Antibody Fv variants against a Verrucomicrobiota aminotransferase domain protein

The target is the aminotransferase class I/class II large domain-containing protein from a Verrucomicrobiota bacterium, possibly a single domain of it.

Target sequence: MRNLPFYRANFKEIIRLREQVASALASVGFVVLPSQTNFLLVKPPRLVARTWQRKLREHNVLVRWFSDSRVKDYLRITIGSEKEMGALMRTVKAILKR

Starting Fv, numbered sequentially along each chain: VH: QVQLQESGPGLVAPSQSLSITCTVSGFSLTSYIVNWVRQPPGKGLEWLGMIREDGSTNYNSALKSRLSISKDNSKSQVFLKMNSLHTDDTARYYCARYDYNSGFYWGQGTTLTVSS VL: DIVLTQSPASLSASVGETVTITCRASGNALELLAWYQQKQGKSPQLLVYYADNLEDGVPSRFSGSGSGTQYSLKINSLQPEDFGSYYCQHYDSKSVTFGGGTKLEIK

Structure prediction before any mutation:
């Protein structure tokens, strides 16, 4: 059960983590759109976004992909806990491994 | 094959400026980030800054008032300029390509001595 | 900026021993951490990237591990060519940071 109360400290932590994850994804080749929300829109490297979504899901990392032609190159990643963002980056690392 | 070759003046007097050129081959500067790193004799590695594919830069905050990094994509050259040199700037200067799928691929480095 | 504290600064070991070098980050490095070997008078050479991915051509006696703020490089069964200096590195889209280095010397 998700317990995410709407609180000022919680917003500050989300913003900090959003910026950290955005910088990390950019450093491994993602194009990361600017965000003022609790999610990021990102264009992944090397593989199409739908394939990335499938590979992430195989590691229990859930992100959104949309078939709409305007956004089909992007993934939507909701900013979760530090633990969840760590898992995201570990999985991203595994998918990028040659 | 990927190569980075640094060339610079070798010896410079204090208060003057440094200009070092990194000539690259085997890749395009429009596709990779290039970093500059220095290493004083017997000491560790210190990052100086980077220039991205699009020409934008970031610098080590402690040194940014004295640093400028630029490039010429058509000549496959990246330039490091540092003003107001001190003897503490004596070091081996490296350029390195950042490889998104691994880490830094380094040049051989060039030595700068700052001495009267 | 993430600060990396590398330990030990100096380490003596014999050929055939196993050693571990550690790198502590001041904040979560998100496994964007690399390890380099530097022989005297030479450029650094990449050993490990993304915390635990071994670079092609690096002997399997090298391994990286860690997550969050704690990272390690392990060298099994040291060989004479393994003596030198080792550096951890964190990188993101805006900056790069190096650990202070570990000099690995023959005992």

All structures and binding effects described here come from computation rather than measurement.

The first variant changes light Glu31 to Trp in CDR-L1, where the glutamate forms salt bridges with target Arg90 and Lys93. The mutation is computed to be strongly favorable and enters the baseline. The indole lies against target Val28, Met89 and Lys93 and hydrogen bonds to the Met89 backbone. Covering this largely nonpolar patch probably outweighs the loss of the salt bridges and of hydrogen bonds from light Asn28 and Tyr50.

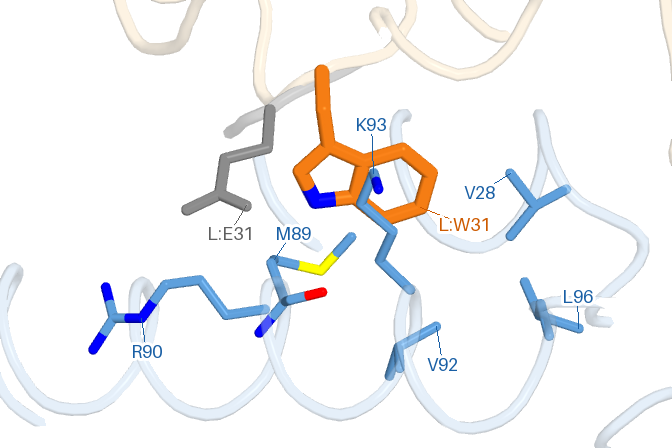
Light Glu31 to Trp near target Val28, Met89, Arg90 and Lys93, with the old side chain gray, the new one orange and target residues blue. Each close-up shows one of several predicted models, with close polar atoms joined by dashes; the description keeps to bonds found in a majority of the models.

The next variant combines light Asn28 to Tyr with light Tyr49 to Trp. Asn28 grazes target Gln20, while the framework residue Tyr49 has no lasting target contact. The pair is computed to be strongly unfavorable and is dropped. No reliable binding geometry emerges, so contacts cannot show which larger side chain is responsible.

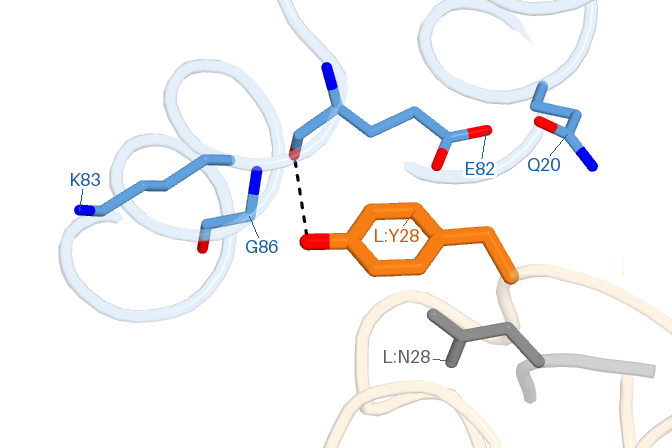
Light Asn28 to Tyr near target Gln20, Glu82, Lys83 and Gly86.

Heavy Tyr100 to Lys is paired with light Leu54 to Ile. The CDR-H3 tyrosine rests on target Ser27, Val28 and Gly29, where a helix ends, and the CDR-L2 leucine makes no stable contact. The result is computed to be strongly unfavorable, and the baseline stands. The complex is too uncertain to interpret, though a flexible, charged lysine may replace the flat ring poorly.

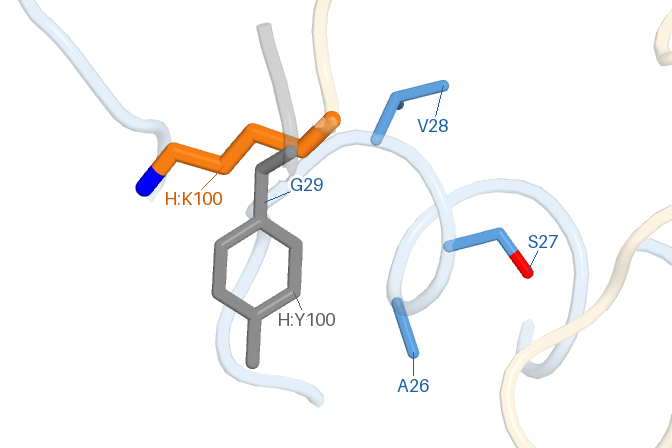
Heavy Tyr100 to Lys beside target Ala26, Ser27, Val28 and Gly29.

Light Leu30 to Phe alters a CDR-L1 residue that lies against target Gln20. Its effect is computed to be neutral, and leucine stays. The ring also reaches target Ala24 and Met89, but this added nonpolar contact is apparently too modest to matter.

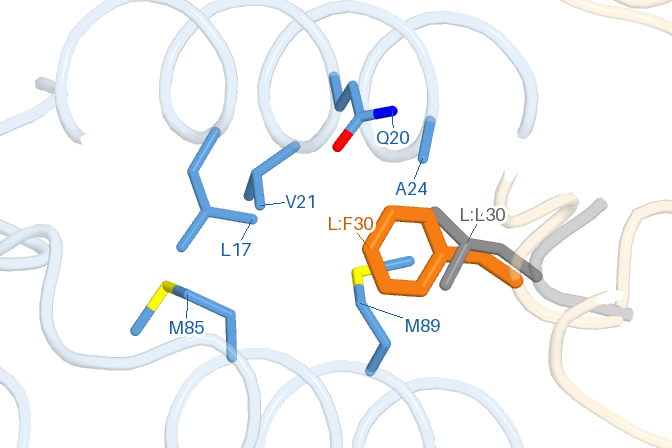
Light Leu30 to Phe among target Leu17, Gln20, Ala24 and Met89.

Light Leu54 to Pro changes a CDR-L2 position with no persistent target contact. The variant is computed to be about equal to the baseline and is not kept. Proline makes no steady contact either, which probably explains the tolerance.

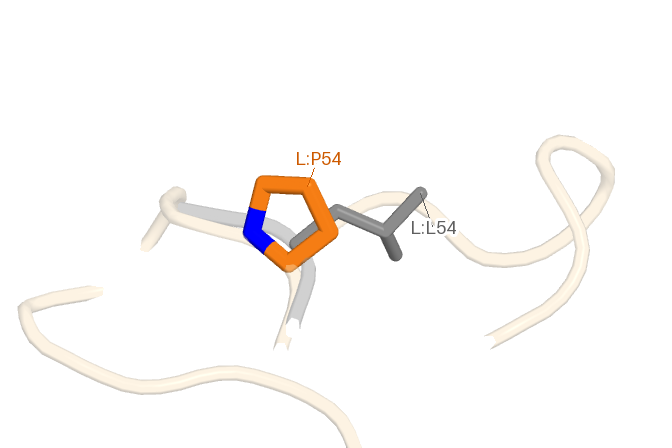
Light Leu54 to Pro, with no target residue close enough to draw.

Heavy Tyr98 to Phe comes with light Trp31 to Glu. The CDR-H3 tyrosine hydrogen bonds to the backbone of target Ser27, and the tryptophan covers target Val28, Met89 and Lys93. Together the mutations are computed to be strongly unfavorable, and neither is retained. The Fv cannot be placed reliably. Undoing the earlier gain at light position 31 could suffice to explain this, leaving the cost of removing the tyrosine hydroxyl unknown.

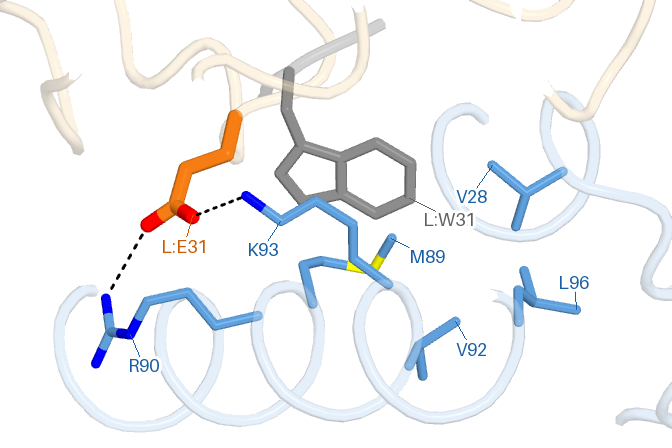
Light Trp31 to Glu near target Val28, Met89, Arg90 and Lys93.

Another variant carries light Leu30 to Asn and light Ser93 to Lys. The leucine contacts target Gln20, while the CDR-L3 serine hydrogen bonds to target Ser23 through its side chain and to Ser23 and Ser27 through its backbone. This combination is computed to be strongly unfavorable and is discarded. Its contacts are unresolved, but lysine may crowd the serine's site, and asparagine may be too polar for the leucine's.

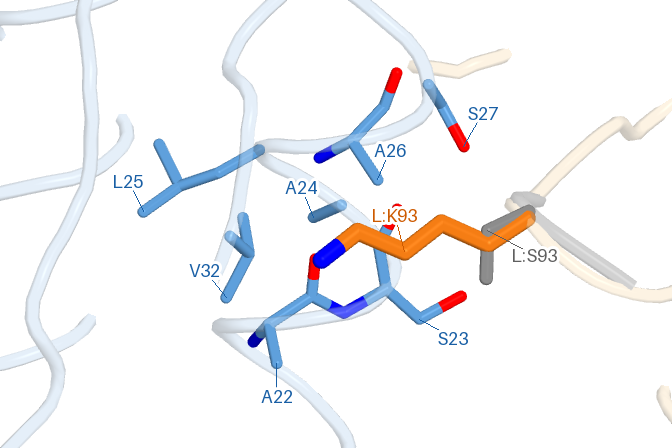
Light Ser93 to Lys, overlaid on the earlier design's pose, near target Ser23, Ala26 and Ser27.

In CDR-H3, heavy Tyr98 to His and heavy Tyr100 to Met replace the residues that bond to the target Ser27 backbone and cover Ser27 to Gly29, respectively. The change is computed to be strongly unfavorable, so both tyrosines remain. No dependable complex results. Both variants lacking heavy Tyr100 fare badly, suggesting that its ring matters, although neither isolates it.

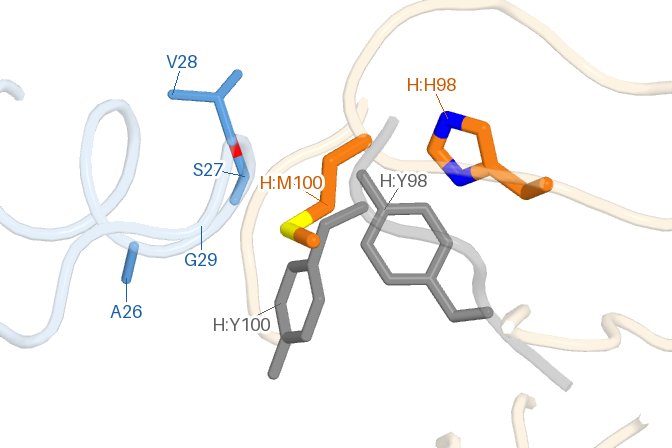
Heavy Tyr98 to His and Tyr100 to Met beside target Ser27, Val28 and Gly29.

Light Leu30 to Trp is tested with light Tyr50 to Trp. The leucine touches target Gln20, and the CDR-L2 tyrosine touches target Val28 and Leu96. Computed to be favorable, this variant becomes the baseline. Light Trp30 spans target Leu17, Ala24, Met85 and Met89. Light Trp50 keeps the tyrosine's contacts, reaches target Lys97 and bonds through its backbone to Lys93. Light Asn53 also meets target Lys97, and light Asp92 gains a hydrogen bond to target Ser23. The broad indoles probably bury more of the nonpolar helical surface, but their shares cannot be separated.

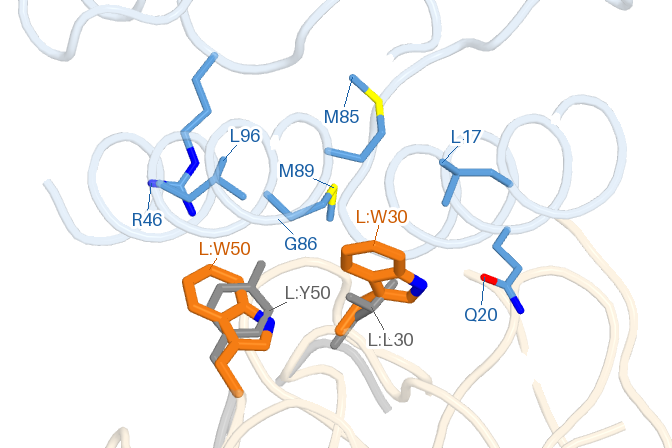
Light Leu30 to Trp and Tyr50 to Trp with target Leu17, Gln20, Met85, Met89 and Leu96.

Light Asp92 to Asn removes the charge from the CDR-L3 residue now bonded to target Ser23. The mutation is computed to be neutral and is not adopted. Asparagine only brushes target Ser23 and Ser27, and heavy Asn101 loses a hydrogen bond to target Arg46. Neither lost bond appears to contribute much.

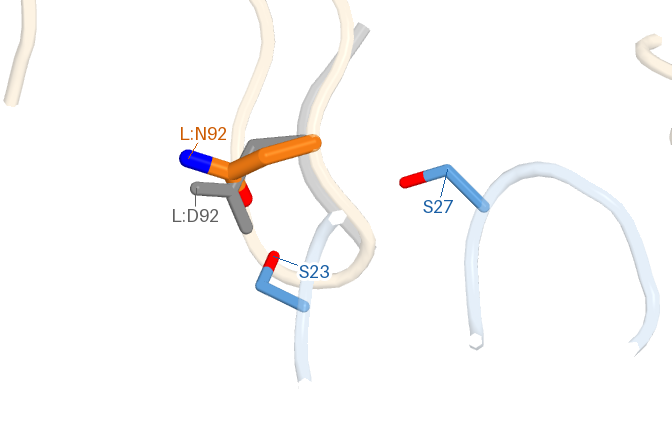
Light Asp92 to Asn near target Ser23 and Ser27.

Heavy Tyr98 to Arg and light Tyr91 to Val both concern target Ser27: the first tyrosine bonds to its backbone and the second, in CDR-L3, leans on it. The pair is computed to be unfavorable, leaving the baseline unchanged. Arginine preserves the bond and heavy Ser102 adds another, but valine scarcely reaches the target serine. Heavy Tyr100 loses target Val28 and Gly29, and heavy Asn101 loses target Arg46. Poorer packing around the helix end is a plausible cause.

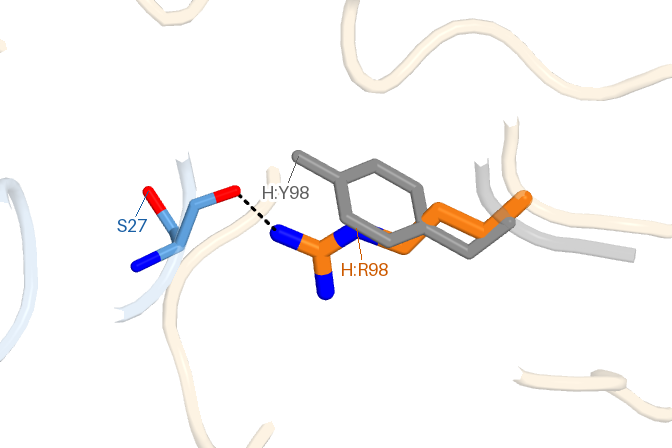
Heavy Tyr98 to Arg beside target Ser27.

Heavy Asn101 to Asp accompanies light Trp31 to Phe. The CDR-H3 asparagine hydrogen bonds to target Arg46, while the tryptophan covers target Val28, Met89 and Lys93 and bonds to the Met89 backbone. The net effect is computed to be neutral, and neither is kept. Aspartate forms a salt bridge with target Arg46, and phenylalanine retains the packing without the bond. Light Asn28 and Leu32 gain contacts with target Glu82 and Ser27, respectively. These gains and losses may cancel, or each may be small.

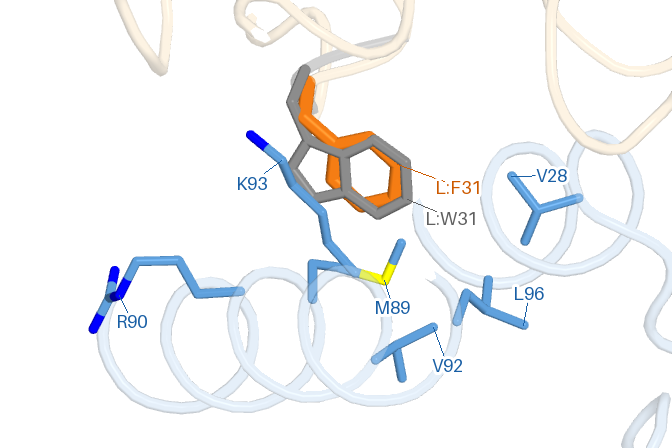
Light Trp31 to Phe near target Val28, Met89 and Lys93.

Light Trp31 to Tyr is combined with light Asp92 to Asn, replacing the indole on target Val28, Met89 and Lys93 and the aspartate bonded to target Ser23. The variant is computed to be favorable, and both mutations join the baseline. Light Tyr31 lies along target Met89, Arg90 and Lys93 and hydrogen bonds to Arg90. Light Asn28 and Trp30 gain bonds to target Glu82 and Gln20, respectively, and heavy Asn101 switches from target Arg46 to the Leu96 backbone. Light Trp50 gives up its bond to target Lys93 and its contact with Leu96. Because light Asn92 alone is neutral, the tyrosine probably supplies the gain by offering both a ring and a partner for the target arginine.

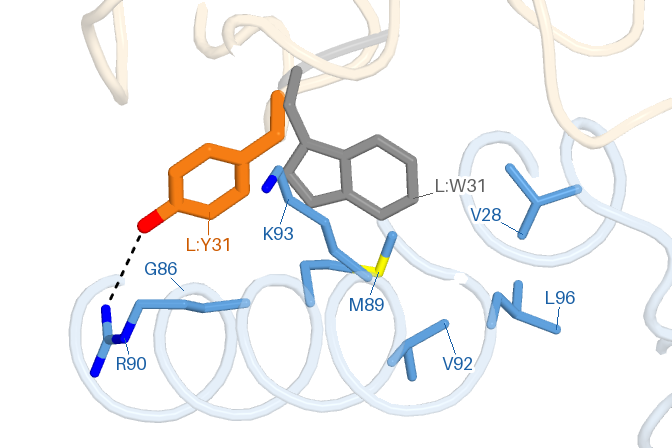
Light Trp31 to Tyr near target Met89, Arg90 and Lys93.

In CDR-L3, light Tyr91 to Asn is paired with light Asn92 to Asp. The tyrosine rests on target Ser27, and the asparagine skims target Ser23 and Ser27. The change is computed to be neutral, so the baseline holds. Both new residues make only marginal contact, while heavy Asn101 returns to target Arg46 and light Trp50 trades target Met89 for Leu96. The ring at light position 91 thus seems dispensable here.

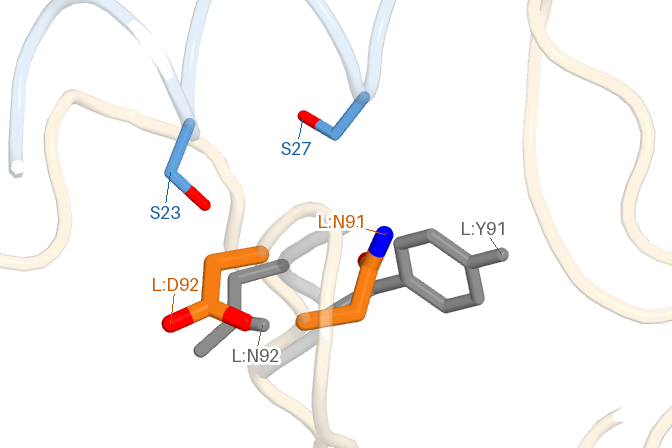
Light Tyr91 to Asn and Asn92 to Asp near target Ser23 and Ser27.

Light Tyr31 to Phe and light Ser93 to Ala remove hydroxyls that bond to target Arg90 and Ser23, respectively. This variant is computed to be unfavorable and is set aside. Phenylalanine contacts target Val28, Met89 and Lys93 but not Arg90, and alanine keeps only its backbone bond to target Ser27. The missing hydrogen bonds probably account for the decline, although other contacts also shift and neither mutation is tested alone.

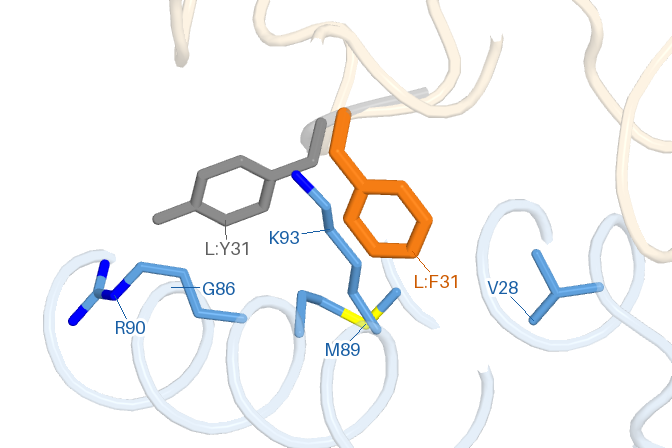
Light Tyr31 to Phe near target Val28, Met89, Arg90 and Lys93.

The best design overall carries light Leu30 to Trp, Glu31 to Tyr, Tyr50 to Trp and Asp92 to Asn, with the heavy chain unchanged. It is computed to be strongly favorable relative to the start, and its interface is predicted with confidence.

Final Fv: VH: QVQLQESGPGLVAPSQSLSITCTVSGFSLTSYIVNWVRQPPGKGLEWLGMIREDGSTNYNSALKSRLSISKDNSKSQVFLKMNSLHTDDTARYYCARYDYNSGFYWGQGTTLTVSS VL: DIVLTQSPASLSASVGETVTITCRASGNAWYLLAWYQQKQGKSPQLLVYWADNLEDGVPSRFSGSGSGTQYSLKINSLQPEDFGSYYCQHYNSKSVTFGGGTKLEIK

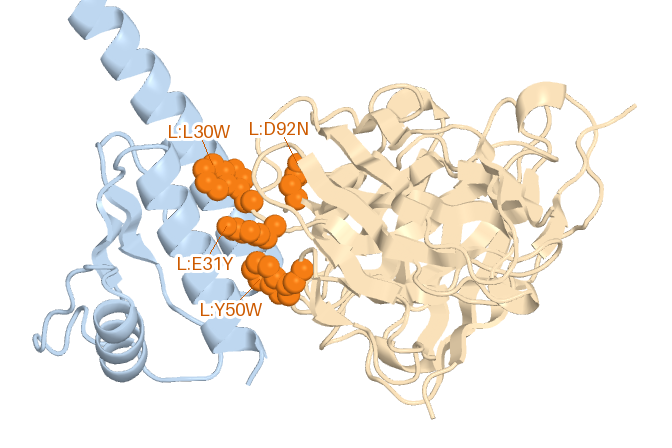
The final complex, with the target pale blue, the binder pale orange and side chains that differ from the start as orange spheres.

The predictions favor a binder that covers the target's nonpolar helical surface, around Ala24, Val28 and Met89, with aromatic side chains. The clearest case is light position 31, where a ring is preferred to glutamate despite the nearby positive charges, and tyrosine also bonds to target Arg90. Tryptophans at light positions 30 and 50 are favored as a pair, whereas phenylalanine at 30 brings no gain. Along target Ser23 to Gly29, the predictions support keeping heavy Tyr98 as a hydrogen bond donor, heavy Tyr100 as a flat packing surface and light Ser93 as a small polar residue, although this evidence comes from paired mutations. Light positions 54, 91 and 92 appear more tolerant. With the same caution about pairs, the changes to avoid are charged replacements at heavy 98 and 100 or light 31 and 93, removal of both hydroxyls at light 31 and 93, and joint enlargement of light 28 and 49.